# Fitting an antibody Fv to the ribonuclease VapC

The methionine that begins the VapC ribonuclease chain offers a binder both a flexible, hydrophobic side chain and backbone groups for hydrogen bonding. In the starting model, both domains of the antibody Fv met it.

Target: MAAEKIICDTDVIIDYFDTRKSRHEETRIILEQKIGFQHILISSITKMELISGANNKADLHKISKDINRFGVLLINPEINLRAIDLVQSYRLSHGLAIADAMIAATAIQTELKLFTYNIKDFKFISKLSLYKPE

Starting design: VH: QVQLVQSGAEVKKPGASVKVSCKASGYTFTIFAINWMRQAPGQGLEWMGWIEYFAKETKYADKFQGRVTFTLDTSISTAYMELSRLRSDDTAVYYCARDSQIQLAILYWGQGTLVTVSS VL: DVVMTQSPLSLPVTLGQPASISCRSSQSLVYSNGINHLHWYLQKPGQSPQLLIYKASNRESGVPDRFSGSGSGTDFTLKISRVEAEDVGVYYCMQNLLEPYTFGQGTKLEIK

Backbone model:
């Protein structure tokens, strides 16, 4: 069986790189051993969120180098239209944020699972499949 | 809509080679594996292997190792299966099919390509 | 190789009656994460196979709820609660836990 490819949300990637996070070691095992680096994807939204966390040019260079190892899924018209539909469907009922809608739309349209620790913000999206490490 | 469209039927003589194409649309071609199966007339399904661009990986069922080659042309989103040294028992419908990451199953199938090997 | 054995191989059924198809594997199909890598396909006359049930018990999108799958490990069952004319075809179980991927022999469902 071809190896499973997983879209990792921003919180997962932060916990992977920041050794001070309480879930760092758990996240390291999941990303390195259960999924494997060559099978990790991030959305363009997640890439922008990670880059936006930089405090200076040296920090930006390090973040960019660290995340360069992951495949990036770019937005296309179908993803964008899906995100609009998700906002229409879930903004009033669940407060779905635009960034989360774009991340979810990326996963839905690419037919890939999303790995996130922020399950409550995504679990209500019926067409979205969440990755559940055991 | 995911769609896999295969090349047309072929008639070959024993000892020849055949190359079946599989043009994909409606998804990101480079991140899913393409599997190849065949089905002899009136028989069941047989897996031949898979190829994936993303991880640069190819697997062949041992039965076909040395006779089958899978290739990809990502510029036209097309997969190819070439089977050499054909025998009469290679007569079958050949299918390409895309895998899945949610179902973990072979999910979308082409329409099939009949290859007839006769002298 | 994992041998997949289906029973029965021929299944004549009266319209509106239930049908049941058994699939047995020569090795356990449960991965360490608890997932059964066993899937069911229907090949309607003149068509390509289509996925019905994945991971033993999950219906694929667009599959009617009269289809259900159950089982774990080495023994699996596909059930149709009330057979309809459109259900005619050959049913295959398939495993993709171990390479080579292998299919059952097929069960031909016919309306009698």
């Amino acid at each position: 069986m071809a190896a499973e490819k997983i879209i990792c949300d921003t919180d997962v990637i932060i916990d992977y790189f920041d050794t001070r996070k309480s879930r760092h070691e758990e996240t390291r095992i999941i990303l390195e051993q259960k999924i494997g680096f060559q099978h990790i994807l991030i959305s363009s939204i997640t890439k922008m969120e990670l880059i936006s966390g930089a405090n200076n040019k040296a920090d930006l260079h390090k973040i960019s180098k660290d995340i360069n190892r992951f495949g990036v899924l770019l937005i296309n018209p179908e993803i964008n239209l899906r995100a609009i539909d998700l906002v229409q469907s879930y903004r009033l009922s669940h407060g779905l944020a635009i960034a989360d809608a774009m991340i979810a739309a990326t996963a839905i349209q690419t037919e890939l699972k999303l790995f996130t620790y922020n399950i409550k913000d995504f679990k209500f999206i019926s067409k979205l499949s969440l990755y559940k490490p055991e | 809509q995911v769609q896999l469209v295969q090349s047309g039927a072929e008639v070959k003589k024993p000892g020849a080679s055949v190359k079946v194409s599989c043009k994909a649309s409606g998804y990101t071609f480079t991140i899913f594996a393409i599997n190849w199966m065949r089905q002899a007339p009136g028989q069941g399904l047989e897996w031949m292997g898979w190829i994936e661009y993303f991880a640069k990986e190819t697997k062949y069922a041992d039965k076909f190792q040395g006779r089958v080659t899978f290739t990809l042309d990502t510029s036209i989103s097309t997969a190819y299966m070439e089977l050499s040294r054909l025998r009469s028992d290679d007569t079958a419908v050949y299918y390409c099919a895309r895998d899945s990451q949610i179902q973990l199953a072979i999910l979308y199938w082409g329409q099939g390509t009949l290859v007839t090997v006769s002298s | 190789d994992v041998v997949m054995t289906q029973s029965p191989l021929s299944l004549p059924v009266t319209l509106g009656q239930p049908a049941s198809i058994s699939c047995r594997s020569s090795q356990s199909l449960v991965y360490s994460n608890g997932i059964n890598h066993l899937h069911w396909y229907l090949q309607k006359p003149g068509q390509s196979p289509q996925l019905l049930i994945y991971k033993a018990s999950n219906r694929e999108s667009g599959v009617p709820d009269r289809f259900s799958g159950s089982g774990s490990g080495t023994d699996f069952t596909l059930k149709i609660s009330r057979v309809e004319a459109e259900d005619v075809g050959v049913y295959y179980c398939m495993q993709n836990l171990l390479e080579p991927y292998t299919f059952g022999q097929g069960t031909k469902l016919e309306i009698k």

The structures and binding effects described here were all computed, not measured. Antibody residues carry VH or VL, other residues belong to the target, and numbering is sequential along each chain. Each variant was built on the best design so far, the template.

## 1. VH Phe54 to Glu and VL Tyr101 to Ile

VH Phe54, in CDR-H2, lay against target Lys5, Gln38, His39 and Leu41, while VL Tyr101, in CDR-L3, touched Met1 and hydrogen-bonded to its backbone. The variant was a weaker predicted hit than the template. No reliable pose emerged. Losing either aromatic ring could have cost packing, but their effects could not be separated.

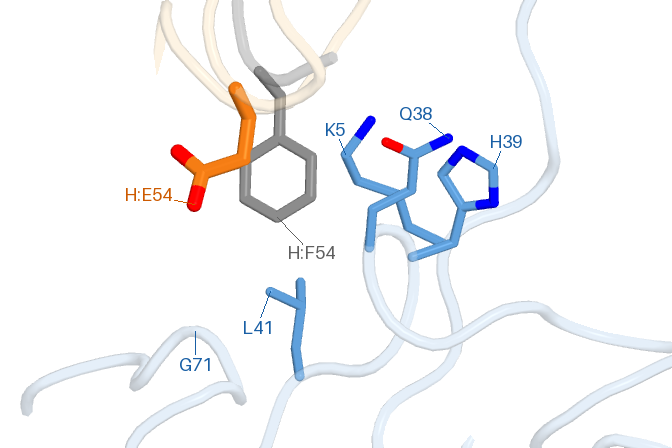
VH Phe54 to Glu near target Lys5, Gln38, His39 and Leu41, with the old side chain gray, the new one orange and target residues blue. The close-ups each come from a single predicted structure, whose polar contacts are dashed; some don't hold up in repeat predictions, and the text doesn't count them.

## 2. VH Trp50 to Arg

VH Trp50, in CDR-H2, rested on Met1 and Ala2. With arginine, predicted affinity moved downward. The complex could not be modelled confidently, but a flexible cation probably replaced the broad indole face poorly.

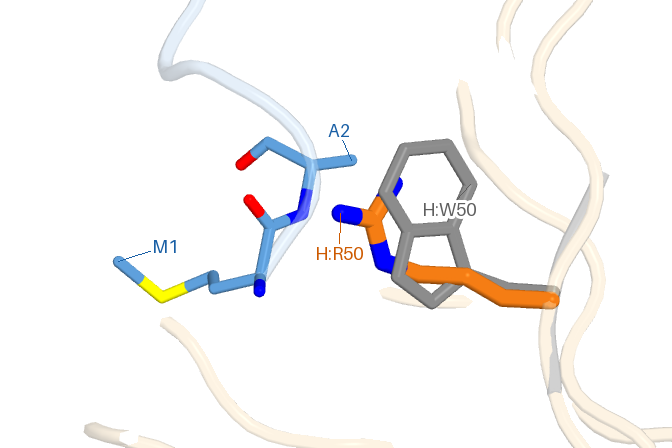
VH Trp50 to Arg, laid onto the template's pose beside target Met1 and Ala2.

## 3. VH Phe32 to Thr and VH Ile102 to Asn

VH Phe32 in CDR-H1 and VH Ile102 in CDR-H3 both contacted Glu111 and Leu112, and the isoleucine also reached Ser129. Binding was expected to decrease relative to the template. The pose was uncertain; one or both polar replacements may have given up useful hydrophobic surface.

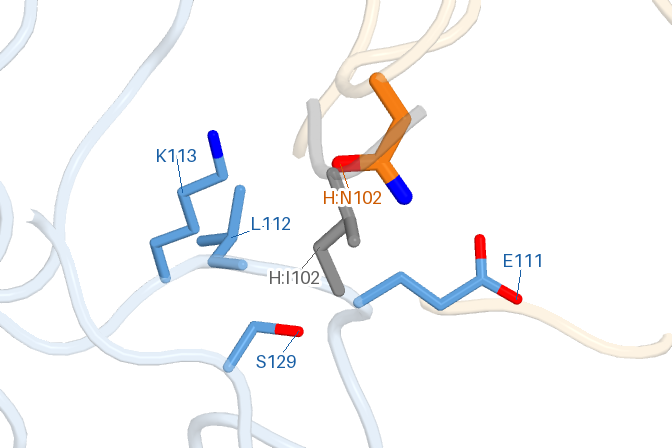
VH Ile102 to Asn near target Glu111, Leu112, Lys113 and Ser129.

## 4. VH Gln101 to Val

VH Gln101, in CDR-H3, touched Glu4, Lys5 and Leu112 and hydrogen-bonded to the Lys5 backbone. The valine variant was modelled as a weaker hit. Its placement was unresolved, though valine lacks both the reach and the amide of glutamine, which could explain the loss.

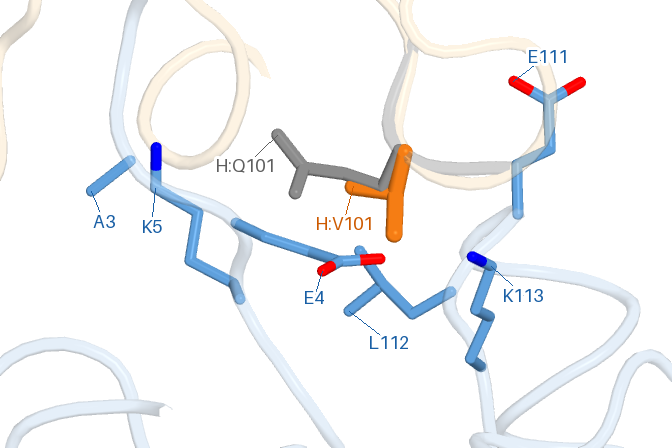
VH Gln101 to Val, superimposed on the template's pose near target Glu4, Lys5 and Leu112.

## 5. VH Ile102 to Leu and VH Tyr108 to Val

In CDR-H3, VH Ile102 met Glu111, Leu112 and Ser129, while VH Tyr108 leaned on Glu111 and hydrogen-bonded to it. Computed affinity fell. Without a dependable pose, the cost could not be assigned to the altered branching or the missing phenol.

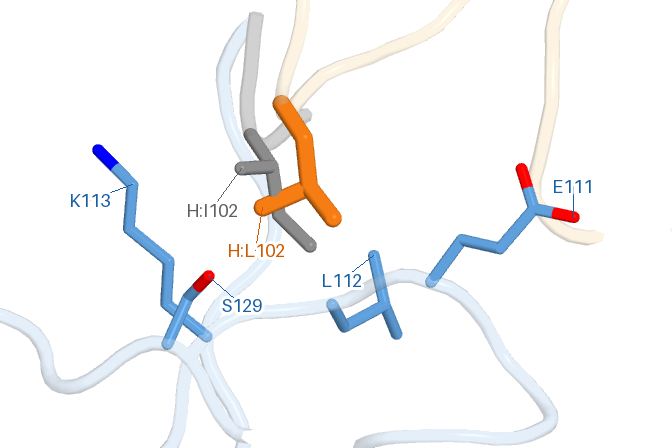
VH Ile102 to Leu beside target Glu111, Leu112, Lys113 and Ser129.

## 6. VH Ile31 to Leu

VH Ile31, in CDR-H1, sat against Leu112. Binding was expected to increase greatly, and this variant replaced the starting design as the template.

The leucine contacted Leu73 and Thr110 instead and made a backbone hydrogen bond with Lys5. Moving the branch point outward apparently let the loop seat better, outweighing the loss of VH Gln101's packing against Lys5 and VH Tyr108's hydrogen bond to Glu111.

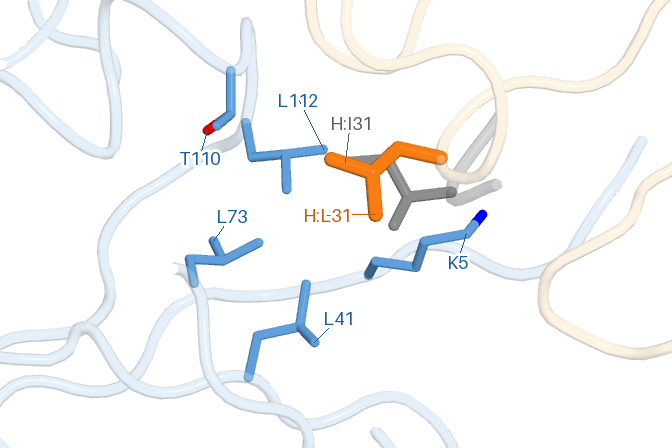
VH Ile31 to Leu among target Lys5, Leu73, Thr110 and Leu112.

## 7. VL Glu99 to Trp

VL Glu99, in CDR-L3, hydrogen-bonded to the Met1 backbone. The variant was a far weaker predicted hit than the template. It had no trustworthy pose, but a bulky indole in place of a hydrogen-bond acceptor may have crowded the target's amino terminus.

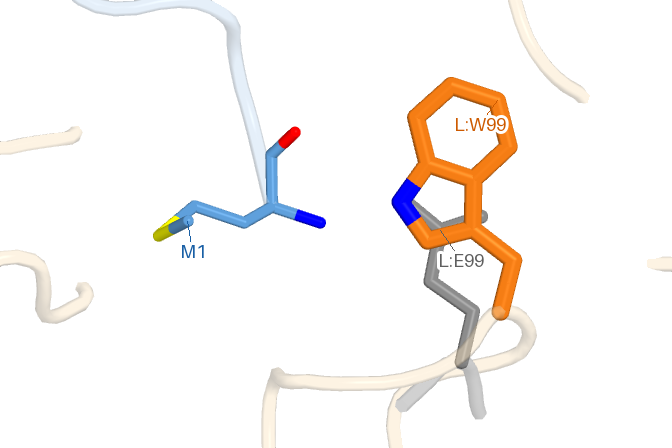
VL Glu99 to Trp beside target Met1.

## 8. VH Thr28 to Phe and VL His37 to Leu

VH Thr28, in CDR-H1, had no consistent target contact, and VL His37, in CDR-L1, only grazed Met1. Predicted affinity moved upward, and both substitutions entered the template.

The phenylalanine lay against helical Gln109 and Thr110, and the leucine settled onto Met1. VH Leu104 also gained contact with Glu4, and VL Tyr31 with Met1. Added nonpolar packing probably helped, though neither substitution was tested alone.

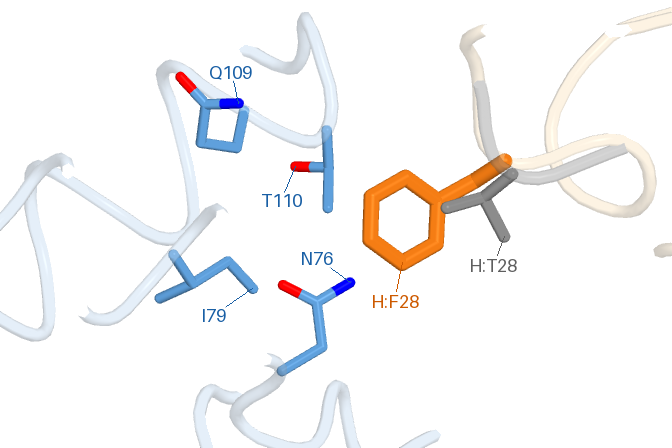
VH Thr28 to Phe near target Asn76, Ile79, Gln109 and Thr110.

## 9. VH Leu31 to Val

VH Leu31 touched Leu73 and Thr110 and held its backbone hydrogen bond with Lys5. With valine, binding was expected to decrease sharply.

Valine kept Thr110 but traded Leu73 for Leu112 and lost the hydrogen bond. VH Ile102 and VH Leu104 also lost contacts, although VH Phe28 and VH Phe54 gained some. Valine and isoleucine both branch next to the backbone, suggesting that this position depended on leucine's shape as well as its hydrophobicity.

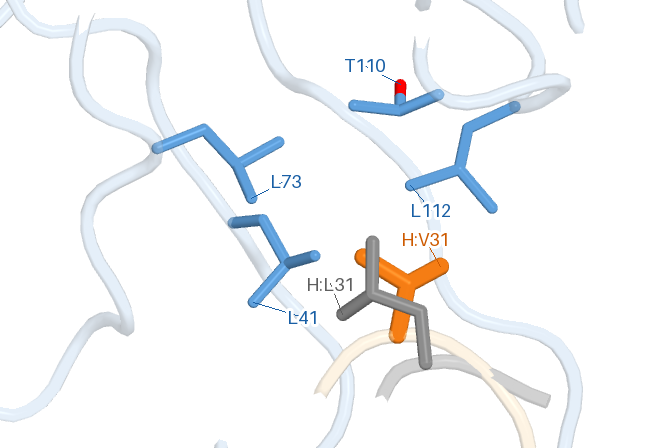
VH Leu31 to Val among target Leu41, Leu73, Thr110 and Leu112.

## 10. VH Ala55 to Val

VH Ala55, in CDR-H2, made no lasting contact with the target. The variant was a comparable predicted hit to the template and was not kept. Valine reached Gln38, a contact apparently too modest to matter alone.

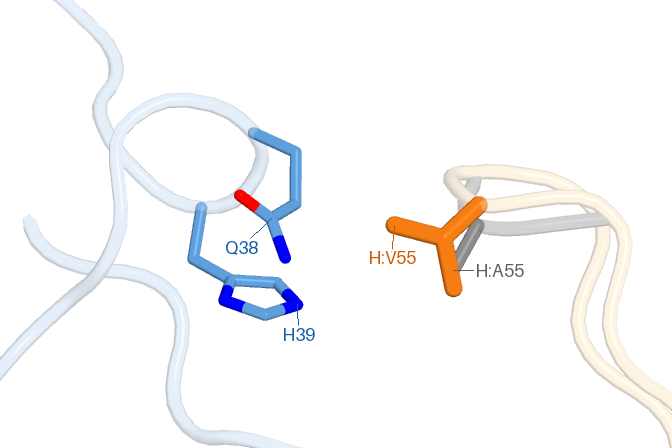
VH Ala55 to Val beside target Gln38 and His39.

## 11. VH Arg98 to Ser and VL Leu37 to Phe

VH Arg98, in CDR-H3, formed a salt bridge with Glu111, and VL Leu37 rested on Met1. Computed affinity dropped steeply. No convincing pose was found. Serine cannot supply the charge and phenylalanine may have crowded Met1; either or both could have been responsible.

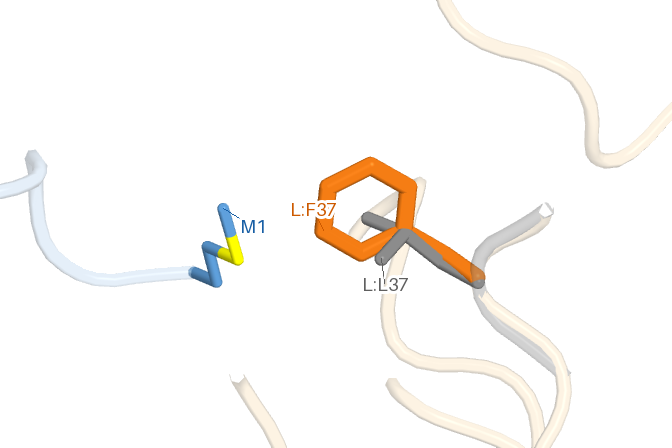
VL Leu37 to Phe, laid onto the template's pose beside target Met1.

## 12. VH Glu52 to Asp

VH Glu52, in CDR-H2, formed a salt bridge with Lys5. Binding was expected to stay about level, so the template was unchanged.

The shorter acid preserved the bridge, which probably explained the tolerance. VH Trp50 lost contact with Met1, and VL Tyr101 shifted its hydrogen bond from the backbone of Met1 to that of Ala2.

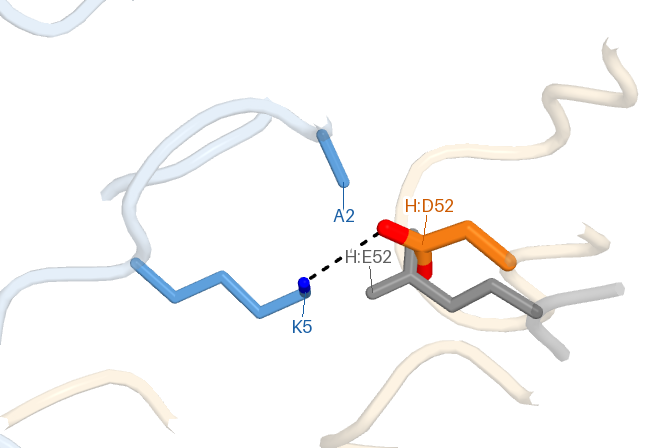
VH Glu52 to Asp near target Ala2 and Lys5.

## 13. VH Trp50 to Tyr

In the template, VH Trp50 still covered Met1 and Ala2. The tyrosine variant was a weaker predicted hit. Its ring touched only Ala2, but variant 12 had lost the same Met1 contact without evident cost. Taken with the arginine result, this suggested that the indole's size and shape mattered, perhaps in supporting neighbouring loops.

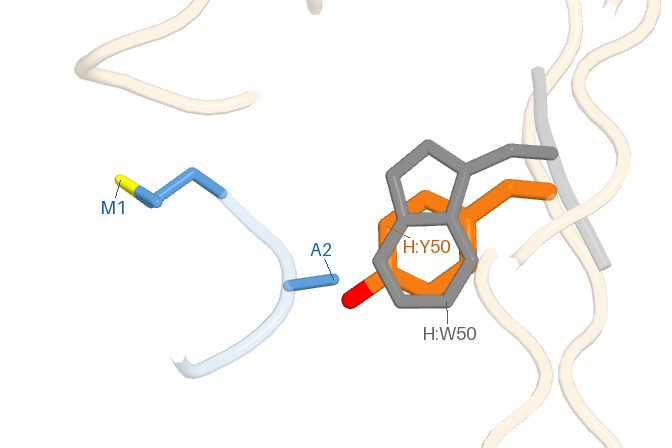
VH Trp50 to Tyr beside target Met1 and Ala2.

## 14. VH Asp99 to Trp

VH Asp99, in CDR-H3, just brushed Ala2. Under this substitution, modelled affinity declined.

Tryptophan reached Met1, and VH Phe32 and VH Gln101 gained contacts. However, VH Leu104 came away from Met1 and Glu4, and VH Ile102 from Ser129. The large ring seemed to disturb a loop that already fitted.

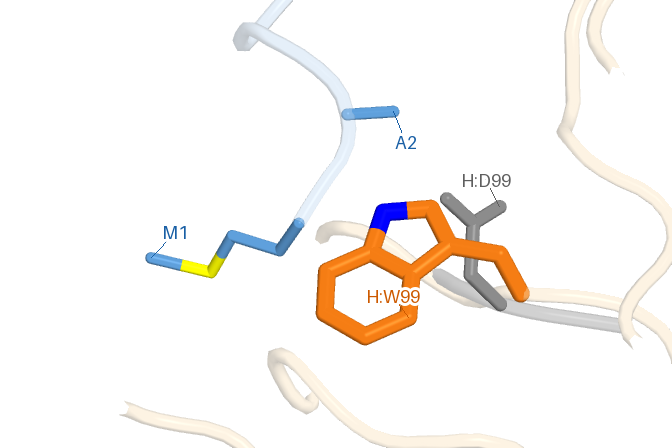
VH Asp99 to Trp near target Met1 and Ala2.

## 15. VH Glu52 to Asp and VH Ala55 to Val

VH Glu52 paired with Lys5, while VH Ala55 had no regular partner on the target. With both substituted, binding was expected to increase, and the variant became the template.

Aspartate kept the salt bridge, and valine now met His39 rather than Gln38. VL Leu97 gained a backbone-to-backbone hydrogen bond with Met1, which lost its VH Trp50 contact and its hydrogen bond to VL Tyr101. Since neither substitution had helped alone, they probably cooperated, perhaps by reseating CDR-H2.

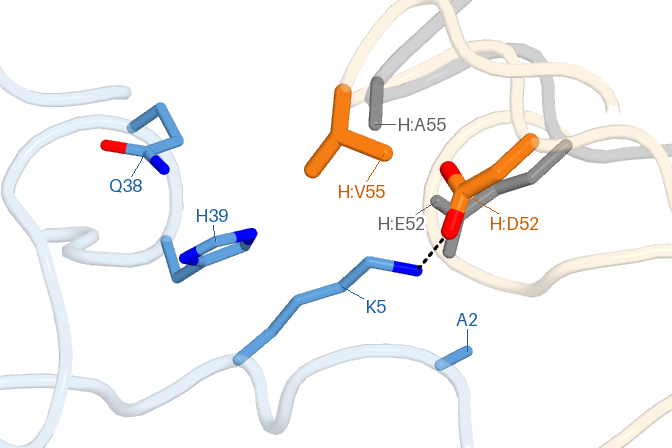
VH Glu52 to Asp and VH Ala55 to Val with target Ala2, Lys5, Gln38 and His39.

## The final design and what VapC favored

Variant 15 was the best overall, with a confidently modelled interface and far better predicted binding than the start. It carried VH Thr28 to Phe, VH Ile31 to Leu, VH Glu52 to Asp, VH Ala55 to Val and VL His37 to Leu.

Final design: VH: QVQLVQSGAEVKKPGASVKVSCKASGYFFTLFAINWMRQAPGQGLEWMGWIDYFVKETKYADKFQGRVTFTLDTSISTAYMELSRLRSDDTAVYYCARDSQIQLAILYWGQGTLVTVSS VL: DVVMTQSPLSLPVTLGQPASISCRSSQSLVYSNGINLLHWYLQKPGQSPQLLIYKASNRESGVPDRFSGSGSGTDFTLKISRVEAEDVGVYYCMQNLLEPYTFGQGTKLEIK

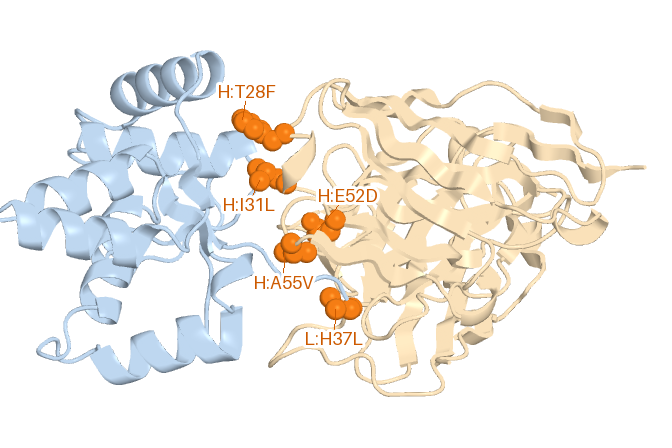
The final complex, with the target pale blue, the binder pale orange and side chains that differ from the start as orange spheres.

The predictions most clearly favored leucine at VH 31, against Leu73 and Thr110. Around Lys5, they favored glutamine at VH 101 for the backbone and an acid at VH 52 for the charge, best as aspartate together with VH Val55. At the target's amino terminus, they preferred VH Trp50 and VL Glu99, although the latter made no steady contact in the final model.

Evidence from paired substitutions was less specific. It supported aromatic rings at VH 28, VH 32 and VH 54, VH Arg98 and VH Ile102 against Glu111, and VL Leu37 and VL Tyr101 around Met1.

The predictions argued against isoleucine or valine at VH 31, against replacing interface aromatics with smaller or charged side chains, and against adding tryptophan beside Met1.